# Reshaping a nanobody against an immunity protein 35 domain

An arginine sits on a target loop, held between two acidic side chains of the binder. Nearby lie a hydrophobic helix face and a short strand. The target is an immunity protein 35 domain-containing protein from Amycolatopsis sp. CA-230715, and the binder is a nanobody. All structures and outcomes here are computed predictions, untested by experiment.

Target: MLIEKCSRYYRDTLTDFTEGTRMTTEELDDLARAAVDNKPRMFSIYGTLRRYPEEPVIGWGMEFPDGDGTIFRFLGSSGIHTSESPERVFKLQQVIADVDFTWL

Starting nanobody: EVQLQESGGGLVQAGGSLRLSCAASGSLSNVYYQGWYRQAPGKQREVVAVIDPDGYGYYVDSVKGRFTISRDNAKNTVYLQMNSLKPEDTAVYYCNVQFNDEGGTEEWGKGTLVTVSS

Numbering runs sequentially along each chain, not by an antibody scheme. Each step modifies the current lead, the best design so far, and substitutions are always in the binder.

## Tyrosine 58 to lysine

Tyr58 in CDR2 rests on the target's Val95 and Ile96. After the substitution, the binder is predicted to bind far more loosely, and the lead stands. No reliable pose emerges, perhaps because lysine cannot replace a broad ring on this hydrophobic surface.

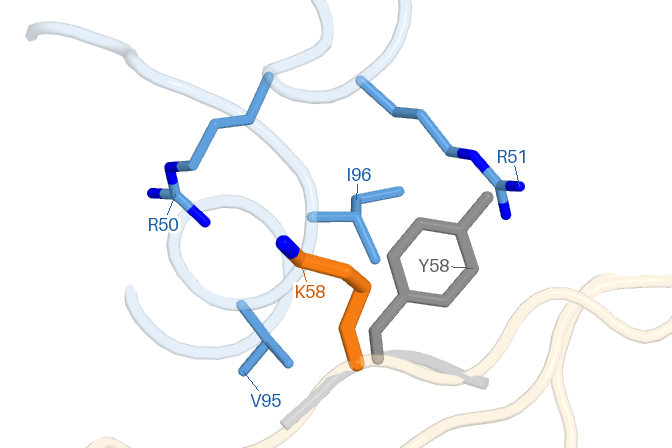
Tyrosine 58 to lysine near target Arg50, Arg51, Val95 and Ile96, with the old side chain gray, the new orange and the target blue. The close-ups each come from a single predicted structure, whose polar contacts are dashed; the description keeps to bonds found in a majority of the models.

## Glycine 103 to phenylalanine, glutamate 106 to glutamine

In CDR3, Gly103 grazes the target's Thr82 and Glu106 forms a salt bridge with its Arg88. The variant's predicted grip is tighter, making it the current lead. Phe103 brushes target Ile80 and Thr82, Gln106 hydrogen-bonds to the Thr82 backbone, and the binder's Tyr32 gains hydrogen bonds to target Ser77 and Gly79.

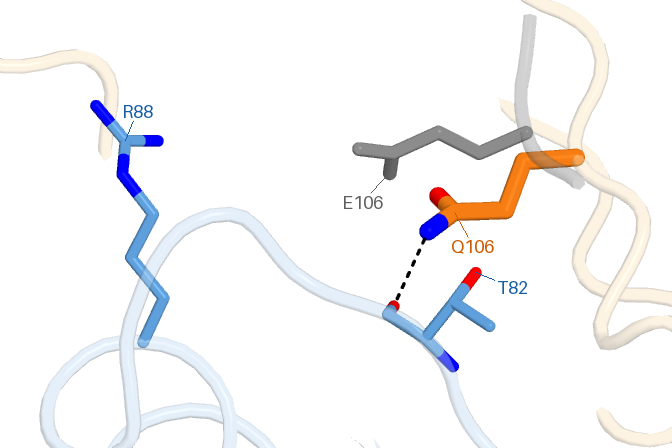
Glutamate 106 to glutamine, with target Thr82 and Arg88.

## Glutamine 106 to glutamate

This reversal removes the glutamine bonded to the target's Thr82 backbone. Predicted binding is essentially unaltered, so Gln106 stays. The salt bridge to target Arg88 returns without benefit, suggesting that Phe103 supplies the previous gain.

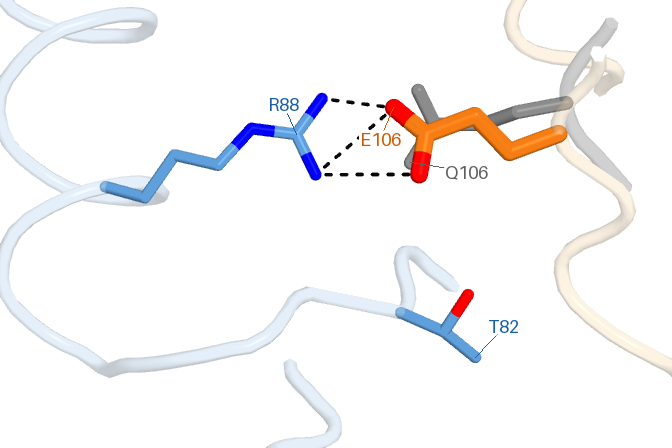
Glutamine 106 to glutamate, with target Thr82 and Arg88.

## Glycine 104 to leucine

Gly104 in CDR3 makes a backbone hydrogen bond to the target's Thr82. The variant is predicted to bind worse and is set aside. Leucine lies against target Gly79, Ile80 and His81, and binder Glu102 pairs backbones with Ile80. However, the Thr82 bond and both Tyr32 hydrogen bonds vanish, which may cost more.

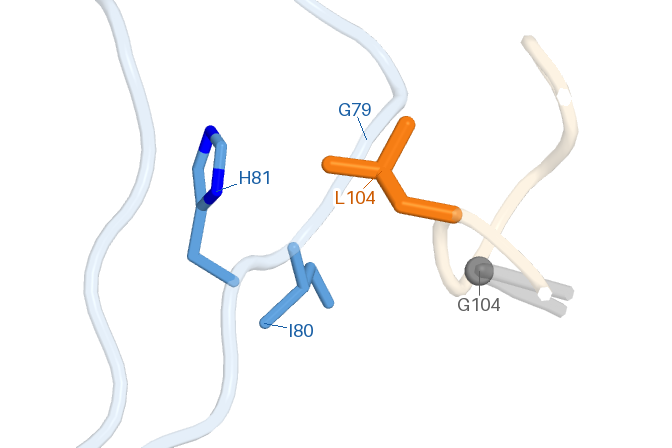
Glycine 104 to leucine by target Gly79, Ile80 and His81, with the old binder overlaid on the new pose.

## Valine 50 to isoleucine, asparagine 96 to tryptophan

Val50 in CDR2 touches the target's Ile96, while Asn96 in CDR3 has no steady partner. For this binder, the pair is predicted to be binding-neutral, and neither is kept. Ile50 spreads across target Leu92, Val95 and Ile96, and Trp96 reaches Leu92. Binder Val47 loses Leu92, so packing may merely be redistributed.

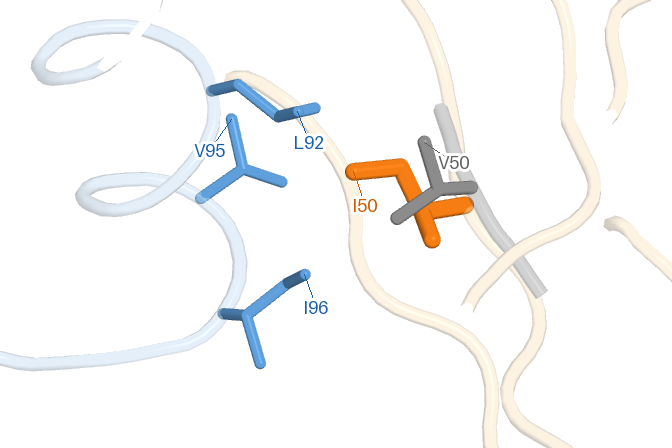
Valine 50 to isoleucine, with target Leu92, Val95 and Ile96.

## Aspartate 52 to glutamate, asparagine 96 to tryptophan

Asp52 in CDR2 forms a salt bridge with the target's Arg51, and Asn96 still lacks a partner. After these substitutions, the binder is predicted to bind tighter, and both enter the lead. Glu52 keeps the bridge and Trp96 covers target Leu92. Longer reach, added hydrophobic burial or both could be responsible.

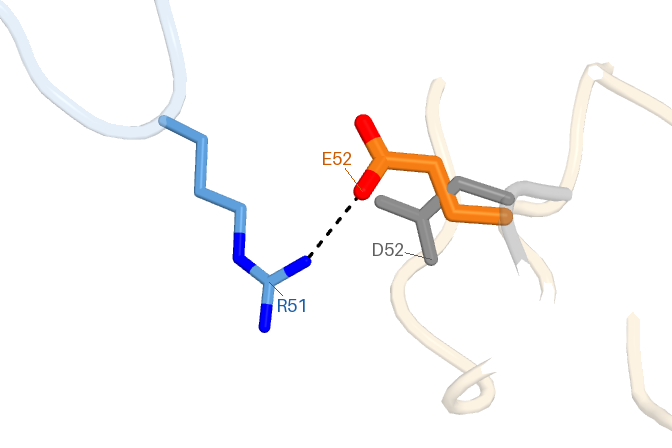
Aspartate 52 to glutamate, with target Arg51.

## Glycine 104 to leucine, with Glu52 and Trp96 present

Gly104 still bonds through its backbone to the target's Thr82. This time the modelled grip is tighter, and Leu104 joins the lead.

Leucine again covers target Gly79, Ile80 and His81, and Glu102 again pairs with Ile80. Now, though, binder Gln98 also hydrogen-bonds to His81 and Phe103 settles onto Ile80, plausibly outweighing the contacts that binder Tyr32 and Asn100 lose. A substitution's value can depend on its background.

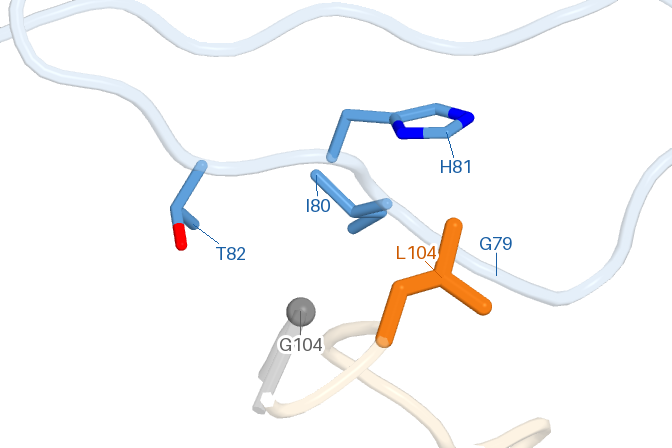
Glycine 104 to leucine, with target Gly79, Ile80, His81 and Thr82.

## Glutamate 52 to aspartate

Glu52 pairs with the target's Arg51. Following the reversal, predicted binding is reduced, so glutamate stays. Aspartate still makes the salt bridge, but binder Gln98 loses target His81. The longer acid may hold Arg51 while letting CDR3 sit more comfortably.

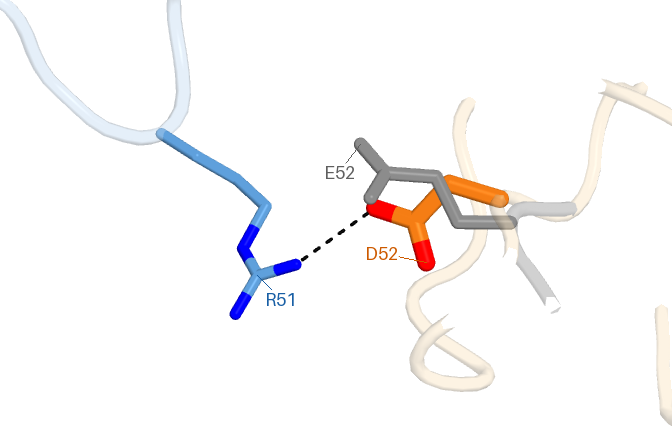
Glutamate 52 to aspartate, with target Arg51.

## Tyrosine 33 to alanine, aspartate 54 to alanine

Tyr33 in CDR1 leans on the target's Ile96, and Asp54 in CDR2 supplies the second salt bridge to its Arg51. The variant is predicted to bind far worse and is dropped. It finds no dependable pose, and the two losses cannot be separated here.

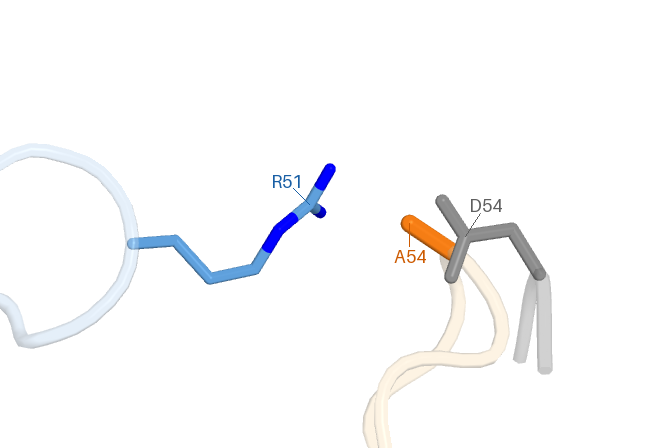
Aspartate 54 to alanine, with target Arg51.

## Glutamine 98 to arginine

Gln98 in CDR3 hydrogen-bonds to the target's His81. This substitution is expected to hinder binding, so Gln98 remains. Arginine only skims target His81, Thr82 and Leu92, while binder Val50 and Gln106 each lose a contact. It may be too long for the space.

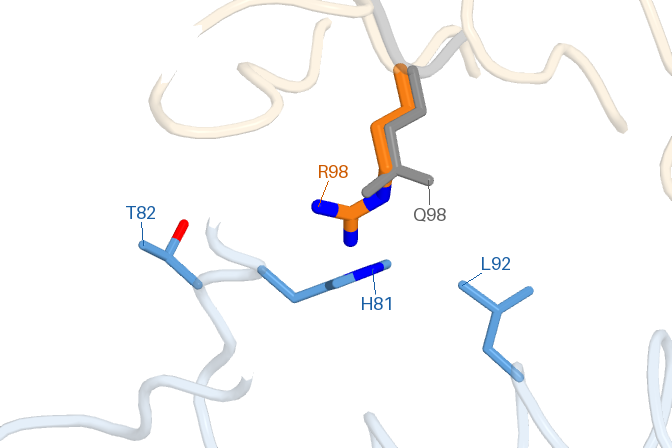
Glutamine 98 to arginine, with target His81, Thr82 and Leu92.

## Tyrosine 32 to leucine, tyrosine 56 to tryptophan

Tyr32 in CDR1 now just grazes the target's His81, and Tyr56 in CDR2 lies against its Arg51. After both substitutions, the binder is predicted to bind as before, and the lead is unchanged. Leu32 has no steady partner, and binder Gln98 and Gln106 lose their hydrogen bonds. Trp56 stays on Arg51, suggesting that another aromatic ring can serve there.

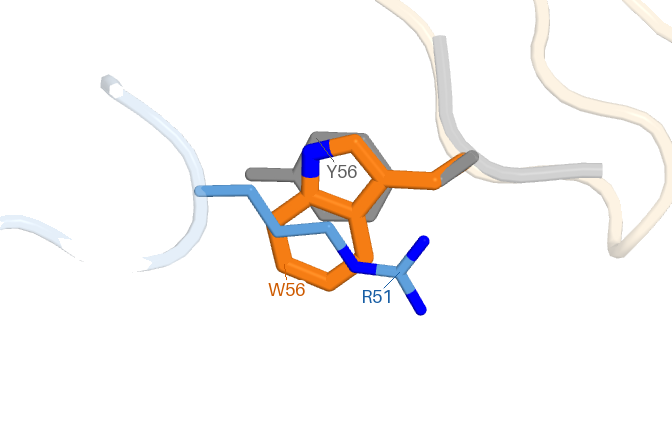
Tyrosine 56 to tryptophan, with target Arg51.

## Tyrosine 33 to glutamate, leucine 104 to glutamate

Tyr33 contacts the target's Ile96, and Leu104 covers its Gly79, Ile80 and His81. The predicted grip is far looser, and the variant is discarded. Glu33 hardly reaches the helix. Glu104 keeps its neighbors and hydrogen-bonds to His81, but binder Gln98 and Glu102 lose their bonds. Charge probably suits one or both sites poorly.

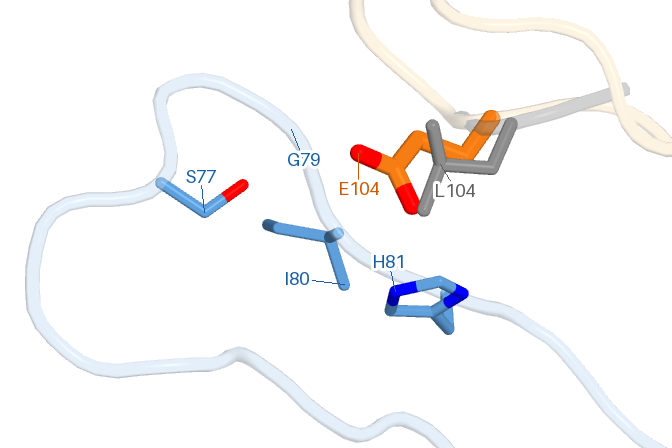
Leucine 104 to glutamate, with target Ser77, Gly79, Ile80 and His81.

## Tyrosine 56 to valine, glutamate 102 to threonine

Tyr56 flanks the target's Arg51, and Glu102 in CDR3 shares a backbone hydrogen bond with its Ile80. Following the pair, predicted binding is greatly reduced, and the lead holds. Val56 still touches Arg51 but has no ring to lay against it, while Thr102 loses the backbone pairing. Either could explain the drop.

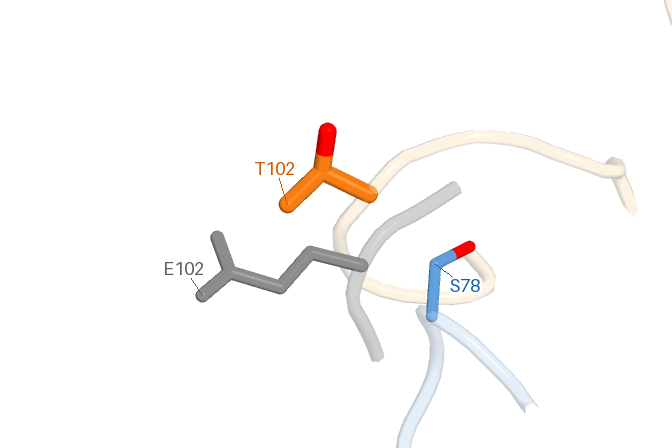
Glutamate 102 to threonine, with target Ser78.

## Tyrosine 58 to glutamate, glutamate 102 to isoleucine

Tyr58 now spans the target's Arg51, Val95 and Ile96, and Glu102 pairs with its Ile80. The variant is predicted to bind much worse and is not kept. Ile102 preserves the backbone bond, though binder Phe103 slips off Ile80. Glu58 loses Arg51 and puts a charge against hydrophobic residues, a plausible but unisolated cause.

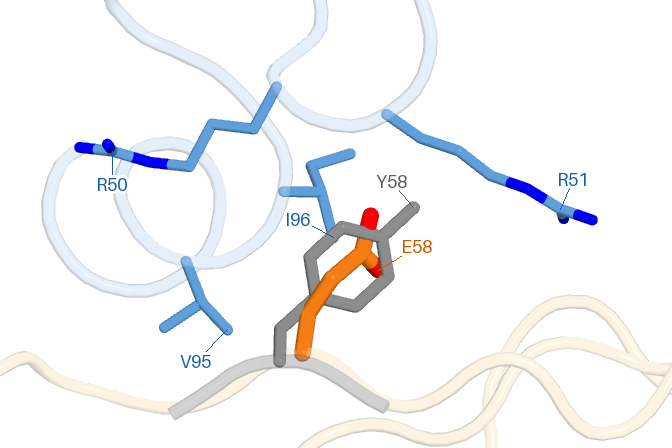
Tyrosine 58 to glutamate, with target Arg50, Arg51, Val95 and Ile96.

## Tyrosine 56 to aspartate, tyrosine 58 to leucine

Both tyrosines touch the target's Arg51, and Tyr58 also meets its helix. Replacing them is expected to hinder binding severely, so both stay. No convincing pose forms, suggesting that an acid and an aliphatic side chain cannot stand in for the two rings.

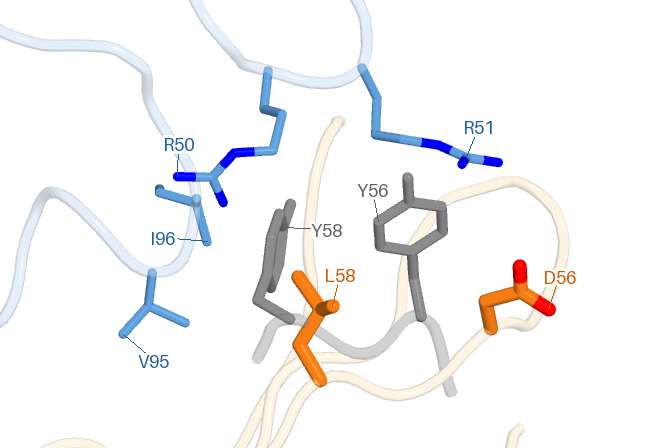
Tyrosine 58 to leucine and tyrosine 56 to aspartate, with target Arg50, Arg51, Val95 and Ile96.

## Aspartate 54 to serine

Asp54 forms a salt bridge with the target's Arg51. After the substitution, the binder is expected to bind more loosely, and Asp54 is retained. Serine manages a hydrogen bond, but binder Tyr58 loses Arg51. The charge itself appears to matter.

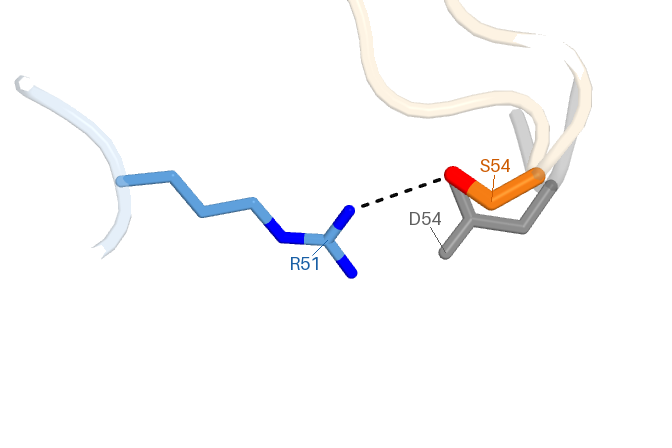
Aspartate 54 to serine, with target Arg51.

## Tyrosine 58 to glutamate, leucine 104 to phenylalanine

Tyr58 links the target's Arg51 to its helix, and Leu104 covers its Gly79, Ile80 and His81. The modelled grip is far looser, leaving the lead unchanged. Phe104 keeps leucine's partners, whereas Glu58 retains only target Val95, and binder Gln98 and Phe103 lose contacts. Every variant lacking Tyr58 fares badly, which points to that loss without clearing Phe104.

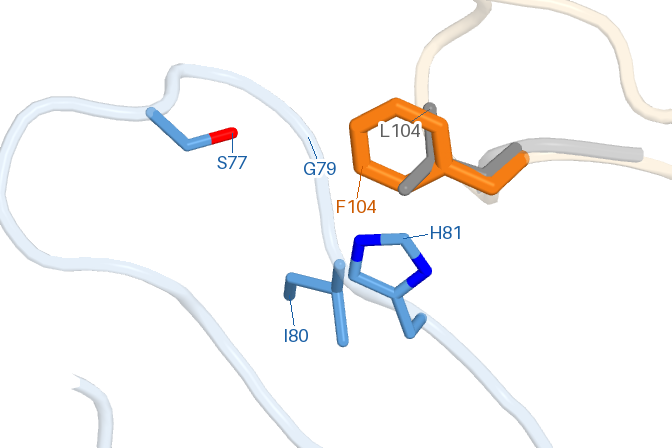
Leucine 104 to phenylalanine, with target Ser77, Gly79, Ile80 and His81.

## What this target wants

The best design carries Glu52, Trp96, Phe103, Leu104 and Gln106. It has a confidently modelled interface and is predicted to bind far better than the start.

Final nanobody: EVQLQESGGGLVQAGGSLRLSCAASGSLSNVYYQGWYRQAPGKQREVVAVIEPDGYGYYVDSVKGRFTISRDNAKNTVYLQMNSLKPEDTAVYYCWVQFNDEFLTQEWGKGTLVTVSS

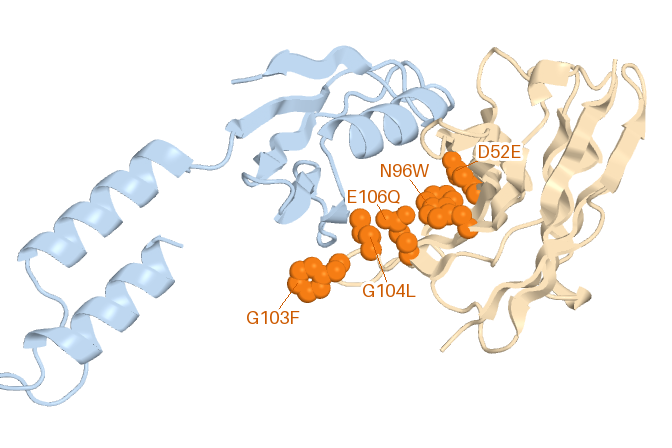
The final complex, with the target pale blue, the binder pale orange and side chains that differ from the start as orange spheres.

Around the target's Arg51, the predictions favor two acids and two rings: glutamate at binder position 52, aspartate at 54, an aromatic at 56 and tyrosine at 58. On the target's Leu92, Val95 and Ile96, they favor hydrophobic cover from Tyr58, Tyr33, Val47, Val50 and Trp96, though the tryptophan is never tested alone.

Along target Gly79 to Thr82, they favor Gln98 bonded to His81, backbone pairing at position 102, Phe103 and, once Glu52 and Trp96 are present, Leu104. Position 106 accepts glutamine or glutamate, so a salt bridge to target Arg88 appears optional.

The predictions argue against shortening the acid at 52, neutralizing 54, placing arginine at 98, or trading the tyrosines at 33, 56 and 58 for small or charged side chains.